# Grease, Charge and a Tyrosine: Designing an Antibody Fv Against a Carrier Domain

The target is a carrier domain-containing protein from Alphaproteobacteria, possibly one domain of a longer protein.

Target sequence: MASDKGEAEITAWCVAHLAKGLRRPAEKIDPQAKFTRLGVDSAMAVYLVAELEEWLGRELAPELAFEYPTIATLARHLAGEPD

The binder is an antibody Fv, with a heavy chain (HC) and a light chain (LC).

Starting design: VH: QVQLVQSGAEVKKPGSSVKVSCKASGGTLDIYVIGWVRQAPGQGLEWVGSVLPGFDRANYARKFQGRVTITADKSSNIAYMELTSLRFEDTAVYYCARVIILKAEDRPGEFTAVMDVWGQGTTVTVSS VL: QSALTQPPSASGSPGQSVTISCTGTYNDVRYYNFFSWYQQHAGKVPKLMIFENSKRPSGVPDRFSGSKSGNTASLTVSGLQAEDEADYYCSSFNRKKLQFVFGGGTKLTVL

Structure prediction before any mutation:
């Protein structure tokens, strides 16, 4: 069975993790902004997907790091995937 | 321009531990990956592991799982590699390096990595 | 778990060309898309010479060229010079495990 995390929960998780990595308050992390505008570089994006894989308990393609350019689109994709 | 300067040579007994430091200076260092590579005398390069400081995420080669801890302190720009339960075969030069993630322009979604800046190396000798 | 196989040695005369091969025998081949090459002179730190199969960092002479066919990478050193005598390591990066693998190295001798 795949994870039962929904779009809102995945969004919140990504905001919290990027807030830590960017040393920025969570409320300053706009989930609709492109990662590049948030200052998320390629290494942070790659590591975010690796952390998501562990948290969700399911396999994720490493290419997701660059296929979905915002927290919102990434979270929507992950919440919409069938088991 | 980023430079990586490592701590000095160490002589250790079997069963002990060593902690090697890698200080970054020159340029912005706060969020990049630090990798560790070792080279035993007369041998090739061997991957040990890495850390991304912002996520406290470390990745270790299976050979070192359980004996190595790789950490970083973003505020001081210092990364550390600690190897425990030292054995004679752990005698090596230990390098730190900056790991750069590279997006593939001609393969959407694909990426790779390289080590473009290397520290000078730290010789660790395990002898009784 | 993958391995990269290089010949242990290679040699050439000044002015000639030498090609060093590197063949991957990966279990997870889909996660190893690109090869890199590192040069190491005796007693010195490794230096990145080739990345993404064929690209050169700034400052690396164009007599160093790289290519890839299938799971085999090649480093060609043309116009050999005495200072090219060094060990050469191929490497690849596992995108899933976020880890590097190295070949065993090739000692290049300039005769």
């Amino acid at each position: 069975m795949a994870s039962d995390k929904g779009e809102a929960e995945i969004t919140a998780w990504c905001v919290a993790h990027l807030a830590k990595g960017l040393r920025r308050p969570a409320e300053k992390i706009d989930p609709q902004a492109k990662f590049t505008r948030l200052g998320v570089d390629s290494a942070m994006a790659v590591y975010l997907v690796a952390e998501l894989e562990e948290w969700l308990g399911r396999e994720l393609a490493p290419e997701l790091a660059f296929e979905y350019p915002t927290i919102a689109t990434l979270a929507r994709h992950l919440a919409g995937e069938p088991d | 321009q980023v430079q990586l300067v490592q701590s000095g040579a160490e002589v250790k007994k079997p069963g002990s531990s060593v902690k090697v430091s890698c200080k970054a200076s020159g340029g912005t260092l706060d969020i990049y990956v630090i990798g560790w590579v070792r080279q035993a005398p007369g041998q090739g390069l061997e991957w040990v592991g890495s850390v991304l400081p912002g996520f406290d995420r470390a990745n270790y080669a299976r050979k070192f799982q359980g004996r190595v801890t790789i950490t970083a302190d973003k505020s001081s720009n210092i990364a550390y590699m600690e190897l425990t339960s030292l054995r004679f075969e752990d005698t090596a030069v230990y390098y730190c390096a900056r790991v750069i993630i590279l997006k593939a322009e001609d393969r959407p979604g694909e990426f790779t990595a390289v080590m473009d800046v290397w520290g000078q190396g730290t010789t660790v000798t395990v002898s009784s | 778990q993958s391995a990269l196989t290089q010949p242990p040695s290679a040699s050439g005369s000044p002015g000639q060309s030498v090609t060093i091969s590197c063949t991957g025998t990966y279990n997870d081949v889909r996660y190893y898309n690109f090869f890199s090459w590192y040069q190491q002179h005796a007693g010195k730190v490794p230096k990145l010479m080739i990345f993404e199969n064929s690209k050169r960092p700034s400052g690396v002479p164009d007599r160093f060229s790289g290519s890839k066919s299938g799971n085999t990478a090649s480093l060609t050193v043309s116009g050999l010079q005495a200072e090219d005598e060094a060990d050469y390591y191929c490497s690849s990066f596992n995108r899933k495990k976020l880890q590097f693998v190295f070949g065993g190295g090739t000692k290049l001798t300039v005769l």

Numbering runs sequentially along each chain as shown. Carrier domains are small helical proteins that typically hold their cargo on a flexible arm attached to a conserved serine.

The site is mostly helical. Its center is an oily strip containing the target's Met44, Val46, Tyr47 and Leu48, with the target's Glu51, Glu53 and Glu54 close by. To one side lie the target's Leu18, Gly21 and Leu22; to the other, its Pro62, Glu63 and Phe66.

In the starting model, CDR-H2 covers the center. HC Phe55 reaches the target's Gly21, Met44, Tyr47 and Leu48, while HC Arg57 forms salt bridges with its Glu51 and Glu54. HC Phe111, in CDR-H3, sits against the target's Val46, Pro62 and Phe66. LC Arg95 and LC Lys96, in CDR-L3, pair with the target's Glu63 and Glu53.

Everything below, structures and outcomes alike, is a model's prediction; no experiment has tested any of it. Each mutant is compared with the current lead, the best design so far.

## HC G54F/N59V

What happens if two CDR-H2 residues turn oily, with HC Gly54 becoming phenylalanine and HC Asn59 becoming valine? The double mutant ranks higher than the starting design and becomes the current lead. Gly54 only grazes the target's Lys20 and Gly21, whereas Phe54 settles against the target's Leu18, Gly21, Leu22 and Met44. Position 59 touches the target's Tyr47 lightly before and after. HC Lys74 loses a hydrogen bond to the backbone of the target's Gly21, so the gain comes at some cost. The new aromatic contact is the likelier source of the improvement, but the two mutations are not tested apart.

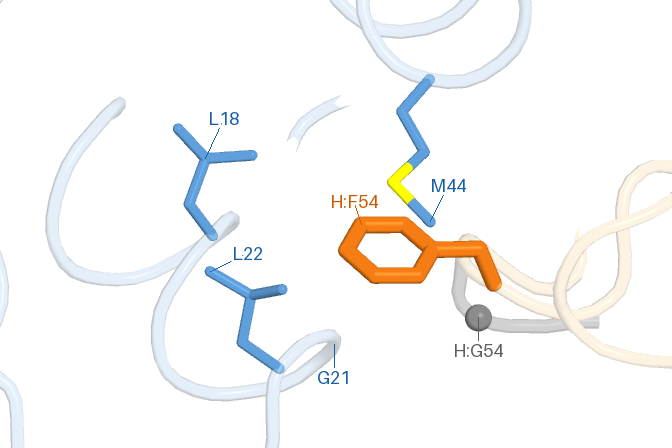
HC G54F, with the old side chain in gray, the new one in orange and the target's Leu18, Gly21, Leu22 and Met44 in blue. The close-ups each come from a single predicted structure, whose polar contacts are dashed; the text counts only contacts that most of the models share.

## HC L52V/HC G109S/LC K96L

Can the current lead take a smaller side chain at HC Leu52, a serine at HC Gly109 and a leucine at LC Lys96? This triple mutant is less likely to bind, by the model, and the lead stays as it was. Val52 still touches the target's Tyr47 and adds Met44, and Ser109 rests on the target's Glu63. The clearest loss is at LC 96. The lysine has a salt bridge with the target's Glu53, a hydrogen bond to the backbone of Leu60 and contact with Pro62, while the leucine holds nothing steadily. With three changes at once, that loss is a suspect, not a proven cause.

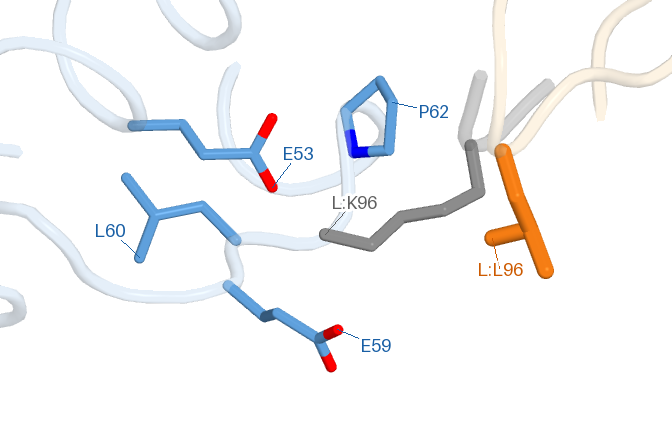
LC K96L, shown with the target's Glu53, Glu59, Leu60 and Pro62.

## HC L52S

How much does the leucine at HC 52 matter by itself, if serine replaces it? The mutation is predicted to be harmless: the mutant ranks level with the current lead, which is kept. Both side chains touch the target's Tyr47, although HC Phe55 next door loses its contact with the target's His17. Leucine's extra oily bulk seems to add little here, perhaps because it reaches no other part of the target.

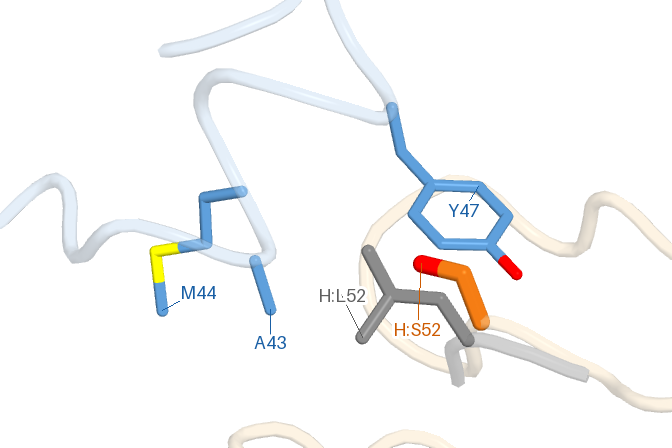
HC L52S, shown with the target's Ala43, Met44 and Tyr47.

## HC L52F

What if the same CDR-H2 position receives a large aromatic ring instead? HC L52F is predicted to be helpful, and the mutant becomes the current lead. Where Leu52 meets only the target's Tyr47, Phe52 also covers its Ala43 and Met44. HC Arg57 gains a hydrogen bond to the backbone of the target's Ala50, while HC Ile31 lets go of Met44. As this is a single mutation, the gain belongs to it, and the broader oily contact is a reasonable explanation.

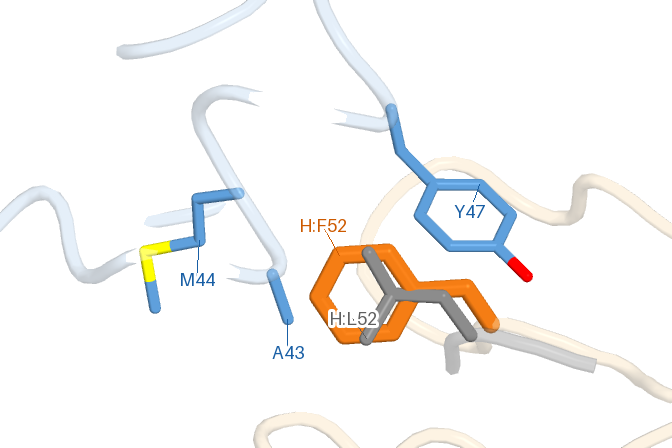
HC L52F, shown with the target's Ala43, Met44 and Tyr47.

## HC S50D

Does a negative charge at HC Ser50, also in CDR-H2, change anything? By the model, this mutant is neither more nor less likely to bind, so the lead is unchanged. Ser50 has no steady contact with the target, and Asp50 merely brushes its Tyr47. Around it, HC Ile31 regains the target's Met44 and HC Arg57 loses its hydrogen bond to the Ala50 backbone. A position this far from the action probably has little influence either way.

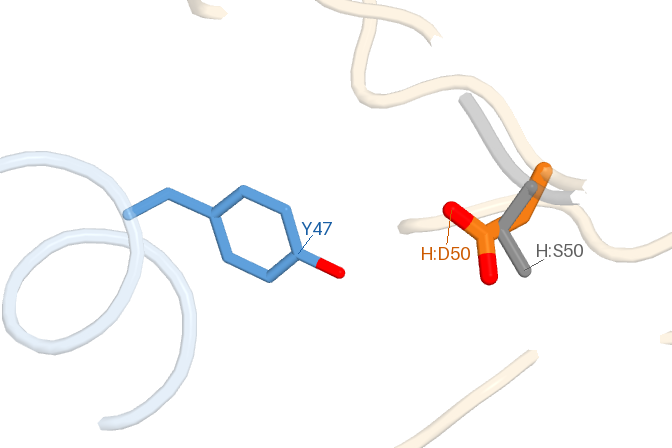
HC S50D, shown with the target's Tyr47.

## HC F52L/HC F54V/LC N33K

Can the two newer phenylalanines shrink, to leucine at HC 52 and valine at HC 54, while LC Asn33 becomes lysine? The triple mutant ranks lower, and the current lead stands. Leu52 gives up the target's Met44, and Val54 gives up its Leu18 and Leu22. LC 33, in CDR-L1, has no steady contact in either form. Elsewhere, HC Asp30 loses its salt bridge with the target's Arg23. Less oily surface at 52 and 54 fits the result, but the mutations cannot be judged separately.

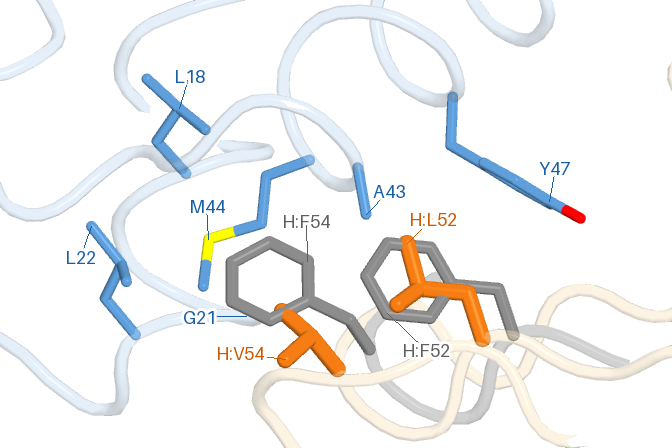
HC F52L and HC F54V, shown with the target's Leu18, Gly21, Leu22, Ala43, Met44 and Tyr47.

## HC V33G

What does the side chain of HC Val33, in CDR-H1, contribute if glycine removes it? The mutation is expected to hurt badly: the mutant ranks far below the current lead, which is retained. Val33 rests against the target's Tyr47, and Gly33 scarcely reaches it. HC Phe55 also loses the target's Met44. Losing an oily side chain beside Tyr47 points in the right direction, but these contacts look too modest to explain so large a drop.

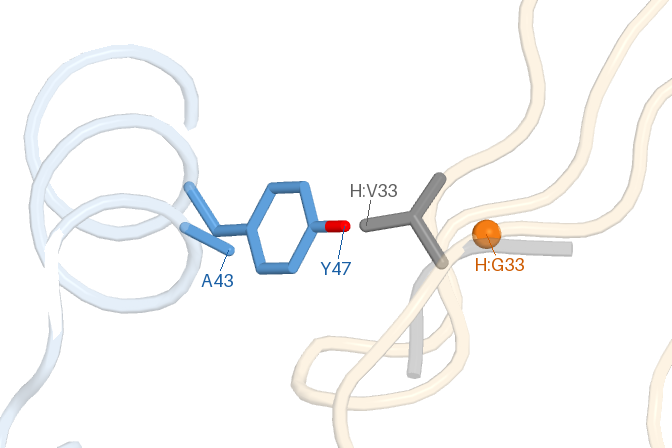
HC V33G, shown with the target's Ala43 and Tyr47.

## HC G109P

Can HC Gly109, in CDR-H3, become a proline? The swap makes no real difference to the predicted ranking, and the lead carries on. Glycine only skims the target's Glu63 and Phe66, while proline makes firmer contact with Phe66 and Glu67. HC Ile31 also picks up the target's Met44. The extra contact brings no predicted benefit, and the model does not show why.

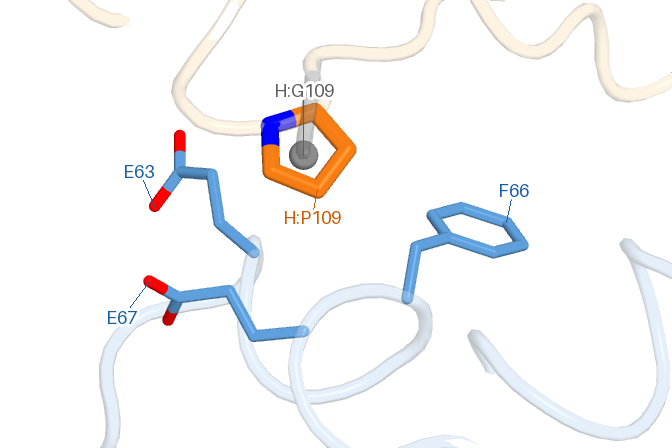
HC G109P, shown with the target's Glu63, Phe66 and Glu67.

## LC L98F

If an aromatic ring can serve at HC 52, can one also replace LC Leu98 in CDR-L3? Here the mutation is predicted to be harmful, and the current lead keeps its leucine. Phe98 holds the target's Val46 and Tyr47 as Leu98 does, and adds Ala50. Meanwhile, LC Arg95 loses the target's Pro62, and HC Arg57 loses its hydrogen bond to the Ala50 backbone. The bulkier ring may be disturbing its neighbors, so that its own extra contact does not pay.

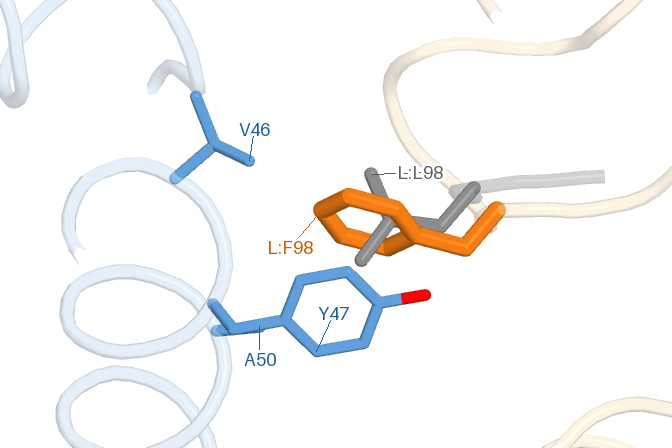
LC L98F, shown with the target's Val46, Tyr47 and Ala50.

## HC D30R/A58T/V99E

What follows from reversing the charge at HC Asp30 while HC Ala58 becomes threonine and HC Val99 becomes glutamate? This mutant is more likely to bind, by the model, and becomes the current lead with all three mutations. Asp30, in CDR-H1, has a salt bridge with the target's Arg23. Arg30 gives that up and sits close to a like charge, yet it lies against Arg23 and hydrogen-bonds to the backbone of Gly21. Thr58 has no steady contact, and Glu99 just grazes the target's Tyr47. The contacts do not clearly explain the gain, nor can it be assigned to one mutation.

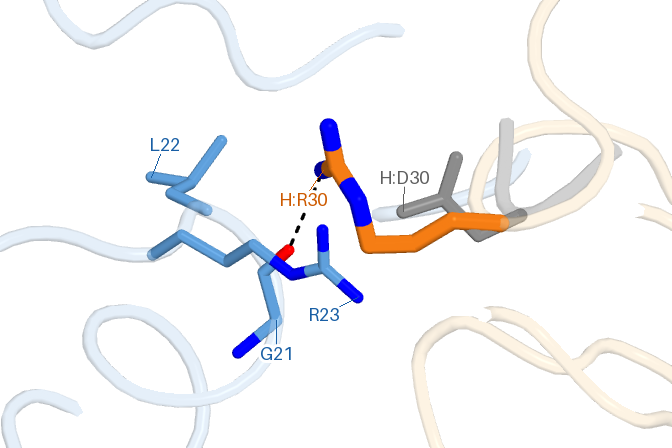
HC D30R, shown with the target's Gly21, Leu22 and Arg23.

## HC F52S

Does serine at HC 52 still pass now that the lead carries phenylalanine there? This time the mutant ranks lower, and Phe52 stays. Serine keeps the target's Tyr47 but drops Ala43 and Met44, and HC Phe55 loses His17. LC Lys96 gains contact with the target's Glu59, which does not make up the difference. A small polar side chain probably cannot replace the ring's oily coverage.

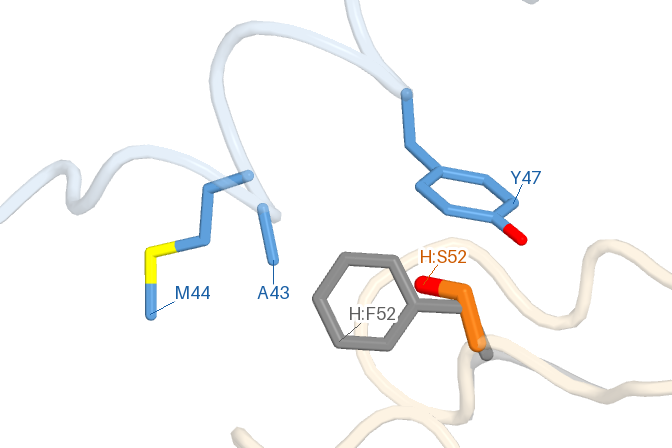
HC F52S, shown with the target's Ala43, Met44 and Tyr47.

## HC F111H

Must HC 111, in CDR-H3, be phenylalanine, or will histidine do? Histidine is predicted to be harmless, leaving the mutant on a par with the unchanged lead. Both side chains meet the target's Val46, Pro62 and Phe66. Histidine is more polar but still a flat aromatic ring, which may be why it can stand in.

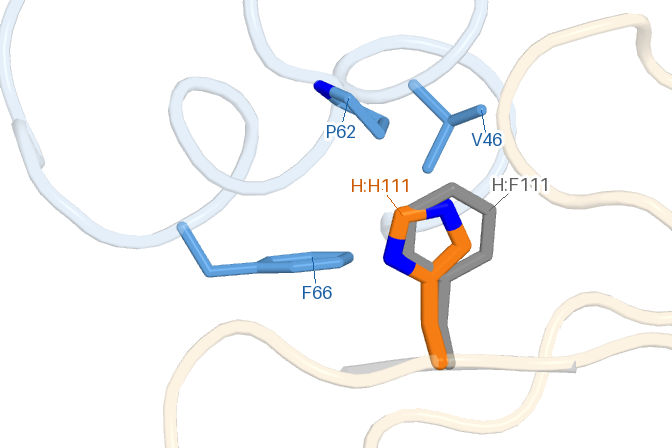
HC F111H, shown with the target's Val46, Pro62 and Phe66.

## LC K96V

What if LC Lys96 loses its charge and becomes valine, with nothing else altered? The mutant ranks about the same, and the lead keeps its lysine. The salt bridge with the target's Glu53 and the hydrogen bond to the Leu60 backbone both vanish, while contact with Pro62 remains. LC Tyr31 loses its own contact with Pro62. The lysine's polar contacts therefore seem to add little to the prediction, perhaps because valine keeps the oily one.

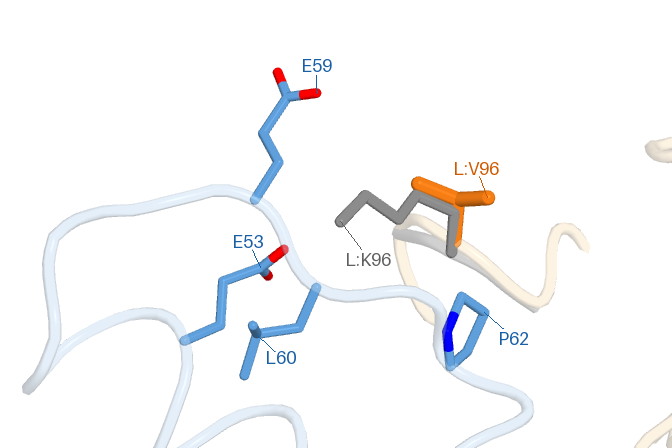
LC K96V, shown with the target's Glu53, Glu59, Leu60 and Pro62.

## HC G109T

Is threonine acceptable at HC Gly109? It appears to be: the model sees no meaningful change, and the lead remains in place. Thr109 touches the target's Glu63 and Glu67, where glycine only skims Glu63 and Phe66. Once again, added contact at this edge brings no predicted gain.

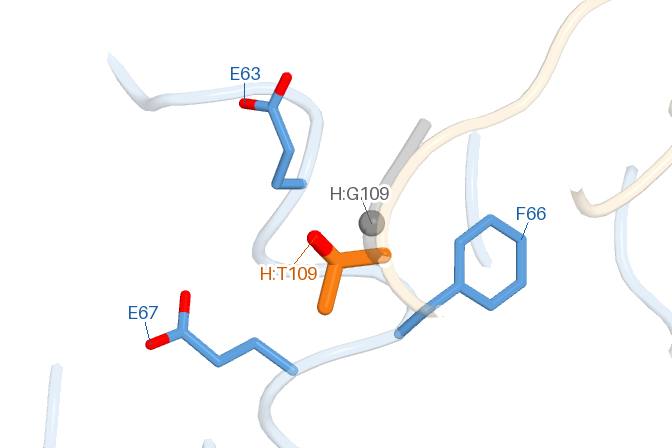
HC G109T, shown with the target's Glu63, Phe66 and Glu67.

## HC F54H/HC R57W/LC L98I

Can three contact residues change together, with histidine at HC 54, tryptophan at HC 57 and isoleucine at LC 98? The triple mutant is far less likely to bind, by the model, and the lead is untouched. The model cannot place this complex reliably, so its new contacts cannot be read. In the lead, Phe54 covers the target's Leu18, Gly21, Leu22 and Met44, Arg57 pairs with Glu51 and Glu54, and LC Leu98 touches Tyr47. Removing a positive charge that faces two glutamates is a plausible problem, but the blame cannot be divided.

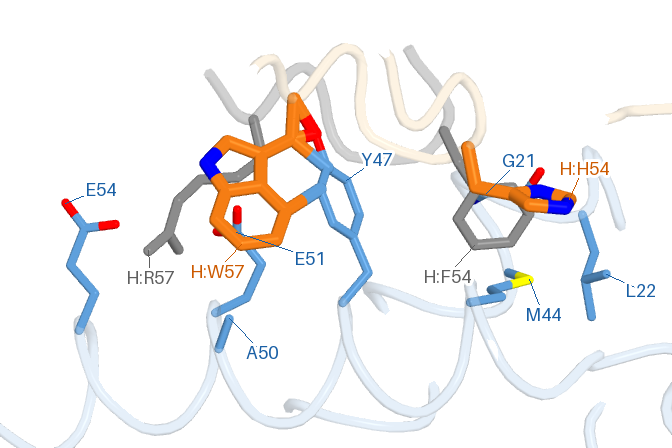
HC F54H and HC R57W, shown with the target's Gly21, Leu22, Met44, Tyr47, Ala50, Glu51 and Glu54.

## HC F52L/K103L

Will leucine serve at both HC Phe52 and HC Lys103? The double mutant is expected to hurt binding, and the current lead holds. Leu52 keeps only the target's Tyr47, losing Ala43 and Met44. Leu103, in CDR-H3, still touches Phe66 as the lysine does, and LC Leu98 regains Val46. The visible loss is at 52, where a smaller side chain covers less, though a contribution from 103 cannot be excluded.

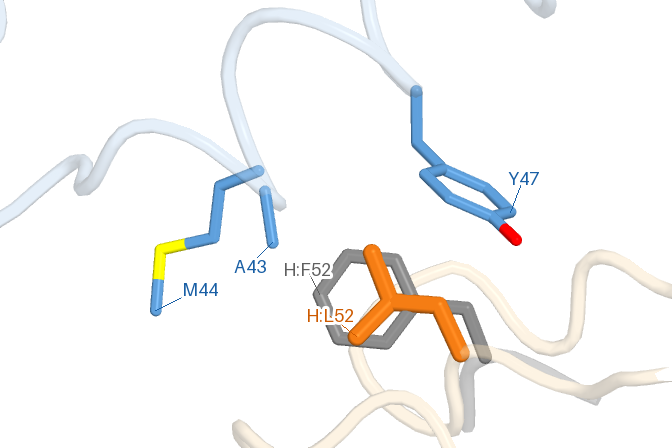
HC F52L, shown with the target's Ala43, Met44 and Tyr47.

## HC F52L/HC F111L/LC L98N

What if leucine replaces both HC Phe52 and HC Phe111, and asparagine replaces LC Leu98? This mutant ranks far lower, and the lead survives intact. Leu52 again keeps only the target's Tyr47, Leu111 loses Pro62, and Asn98 still touches Tyr47. HC Arg57 loses its hydrogen bond to the Ala50 backbone and its packing against Glu51, and HC Arg30 loses Arg23. Both aromatic rings and an oily side chain go at once, which fits a large drop without showing which matters most.

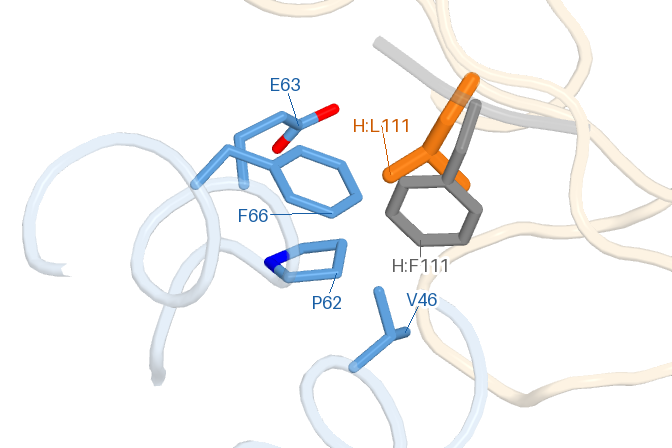
HC F111L, shown with the target's Val46, Pro62, Glu63 and Phe66.

## The overall best

The best design is the HC D30R/A58T/V99E mutant, which also carries HC G54F, N59V and L52F. It ranks far above the starting design, and the model is confident in its interface.

Final design: VH: QVQLVQSGAEVKKPGSSVKVSCKASGGTLRIYVIGWVRQAPGQGLEWVGSVFPFFDRTVYARKFQGRVTITADKSSNIAYMELTSLRFEDTAVYYCAREIILKAEDRPGEFTAVMDVWGQGTTVTVSS VL: QSALTQPPSASGSPGQSVTISCTGTYNDVRYYNFFSWYQQHAGKVPKLMIFENSKRPSGVPDRFSGSKSGNTASLTVSGLQAEDEADYYCSSFNRKKLQFVFGGGTKLTVL

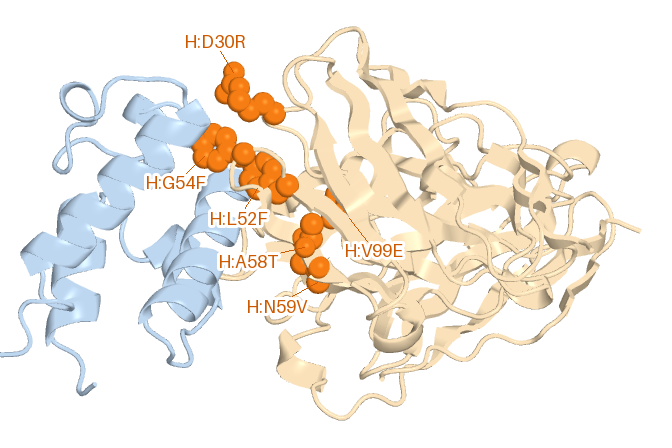
The whole final complex, with the target in pale blue, the binder in pale orange and the side chains that differ from the start as orange spheres.

## What this target wants from a binder

The predictions favor a broad oily surface from CDR-H2. HC 52 has the clearest evidence: phenylalanine outranks leucine and serine in single swaps, apparently by covering the target's Ala43 and Met44 as well as Tyr47. Phenylalanine at HC 54 looks valuable against Leu18, Gly21, Leu22 and Met44, but it was only ever changed alongside other residues.

Keep valine, not glycine, at HC 33. Keep leucine at LC 98, where phenylalanine alone is predicted to hurt; isoleucine and asparagine appear only in poor combinations. At HC 111, an aromatic ring suits the target's Val46, Pro62 and Phe66, and histidine is as acceptable as phenylalanine. Leucine there is doubtful, having been tried only in a group.

For charge, arginine at HC 57 matches the target's Glu51 and Glu54, though its value was never isolated. Arginine at HC 30 belongs to a helpful trio, so its own share is unknown. LC 96 does not need its lysine, since valine ranks level.

HC 50 and HC 109 are forgiving, and changes there bring no predicted gain. Above all, avoid shrinking the aromatic residues over the central strip, and do not assume that more contact means a better design: LC L98F adds a contact and still ranks lower.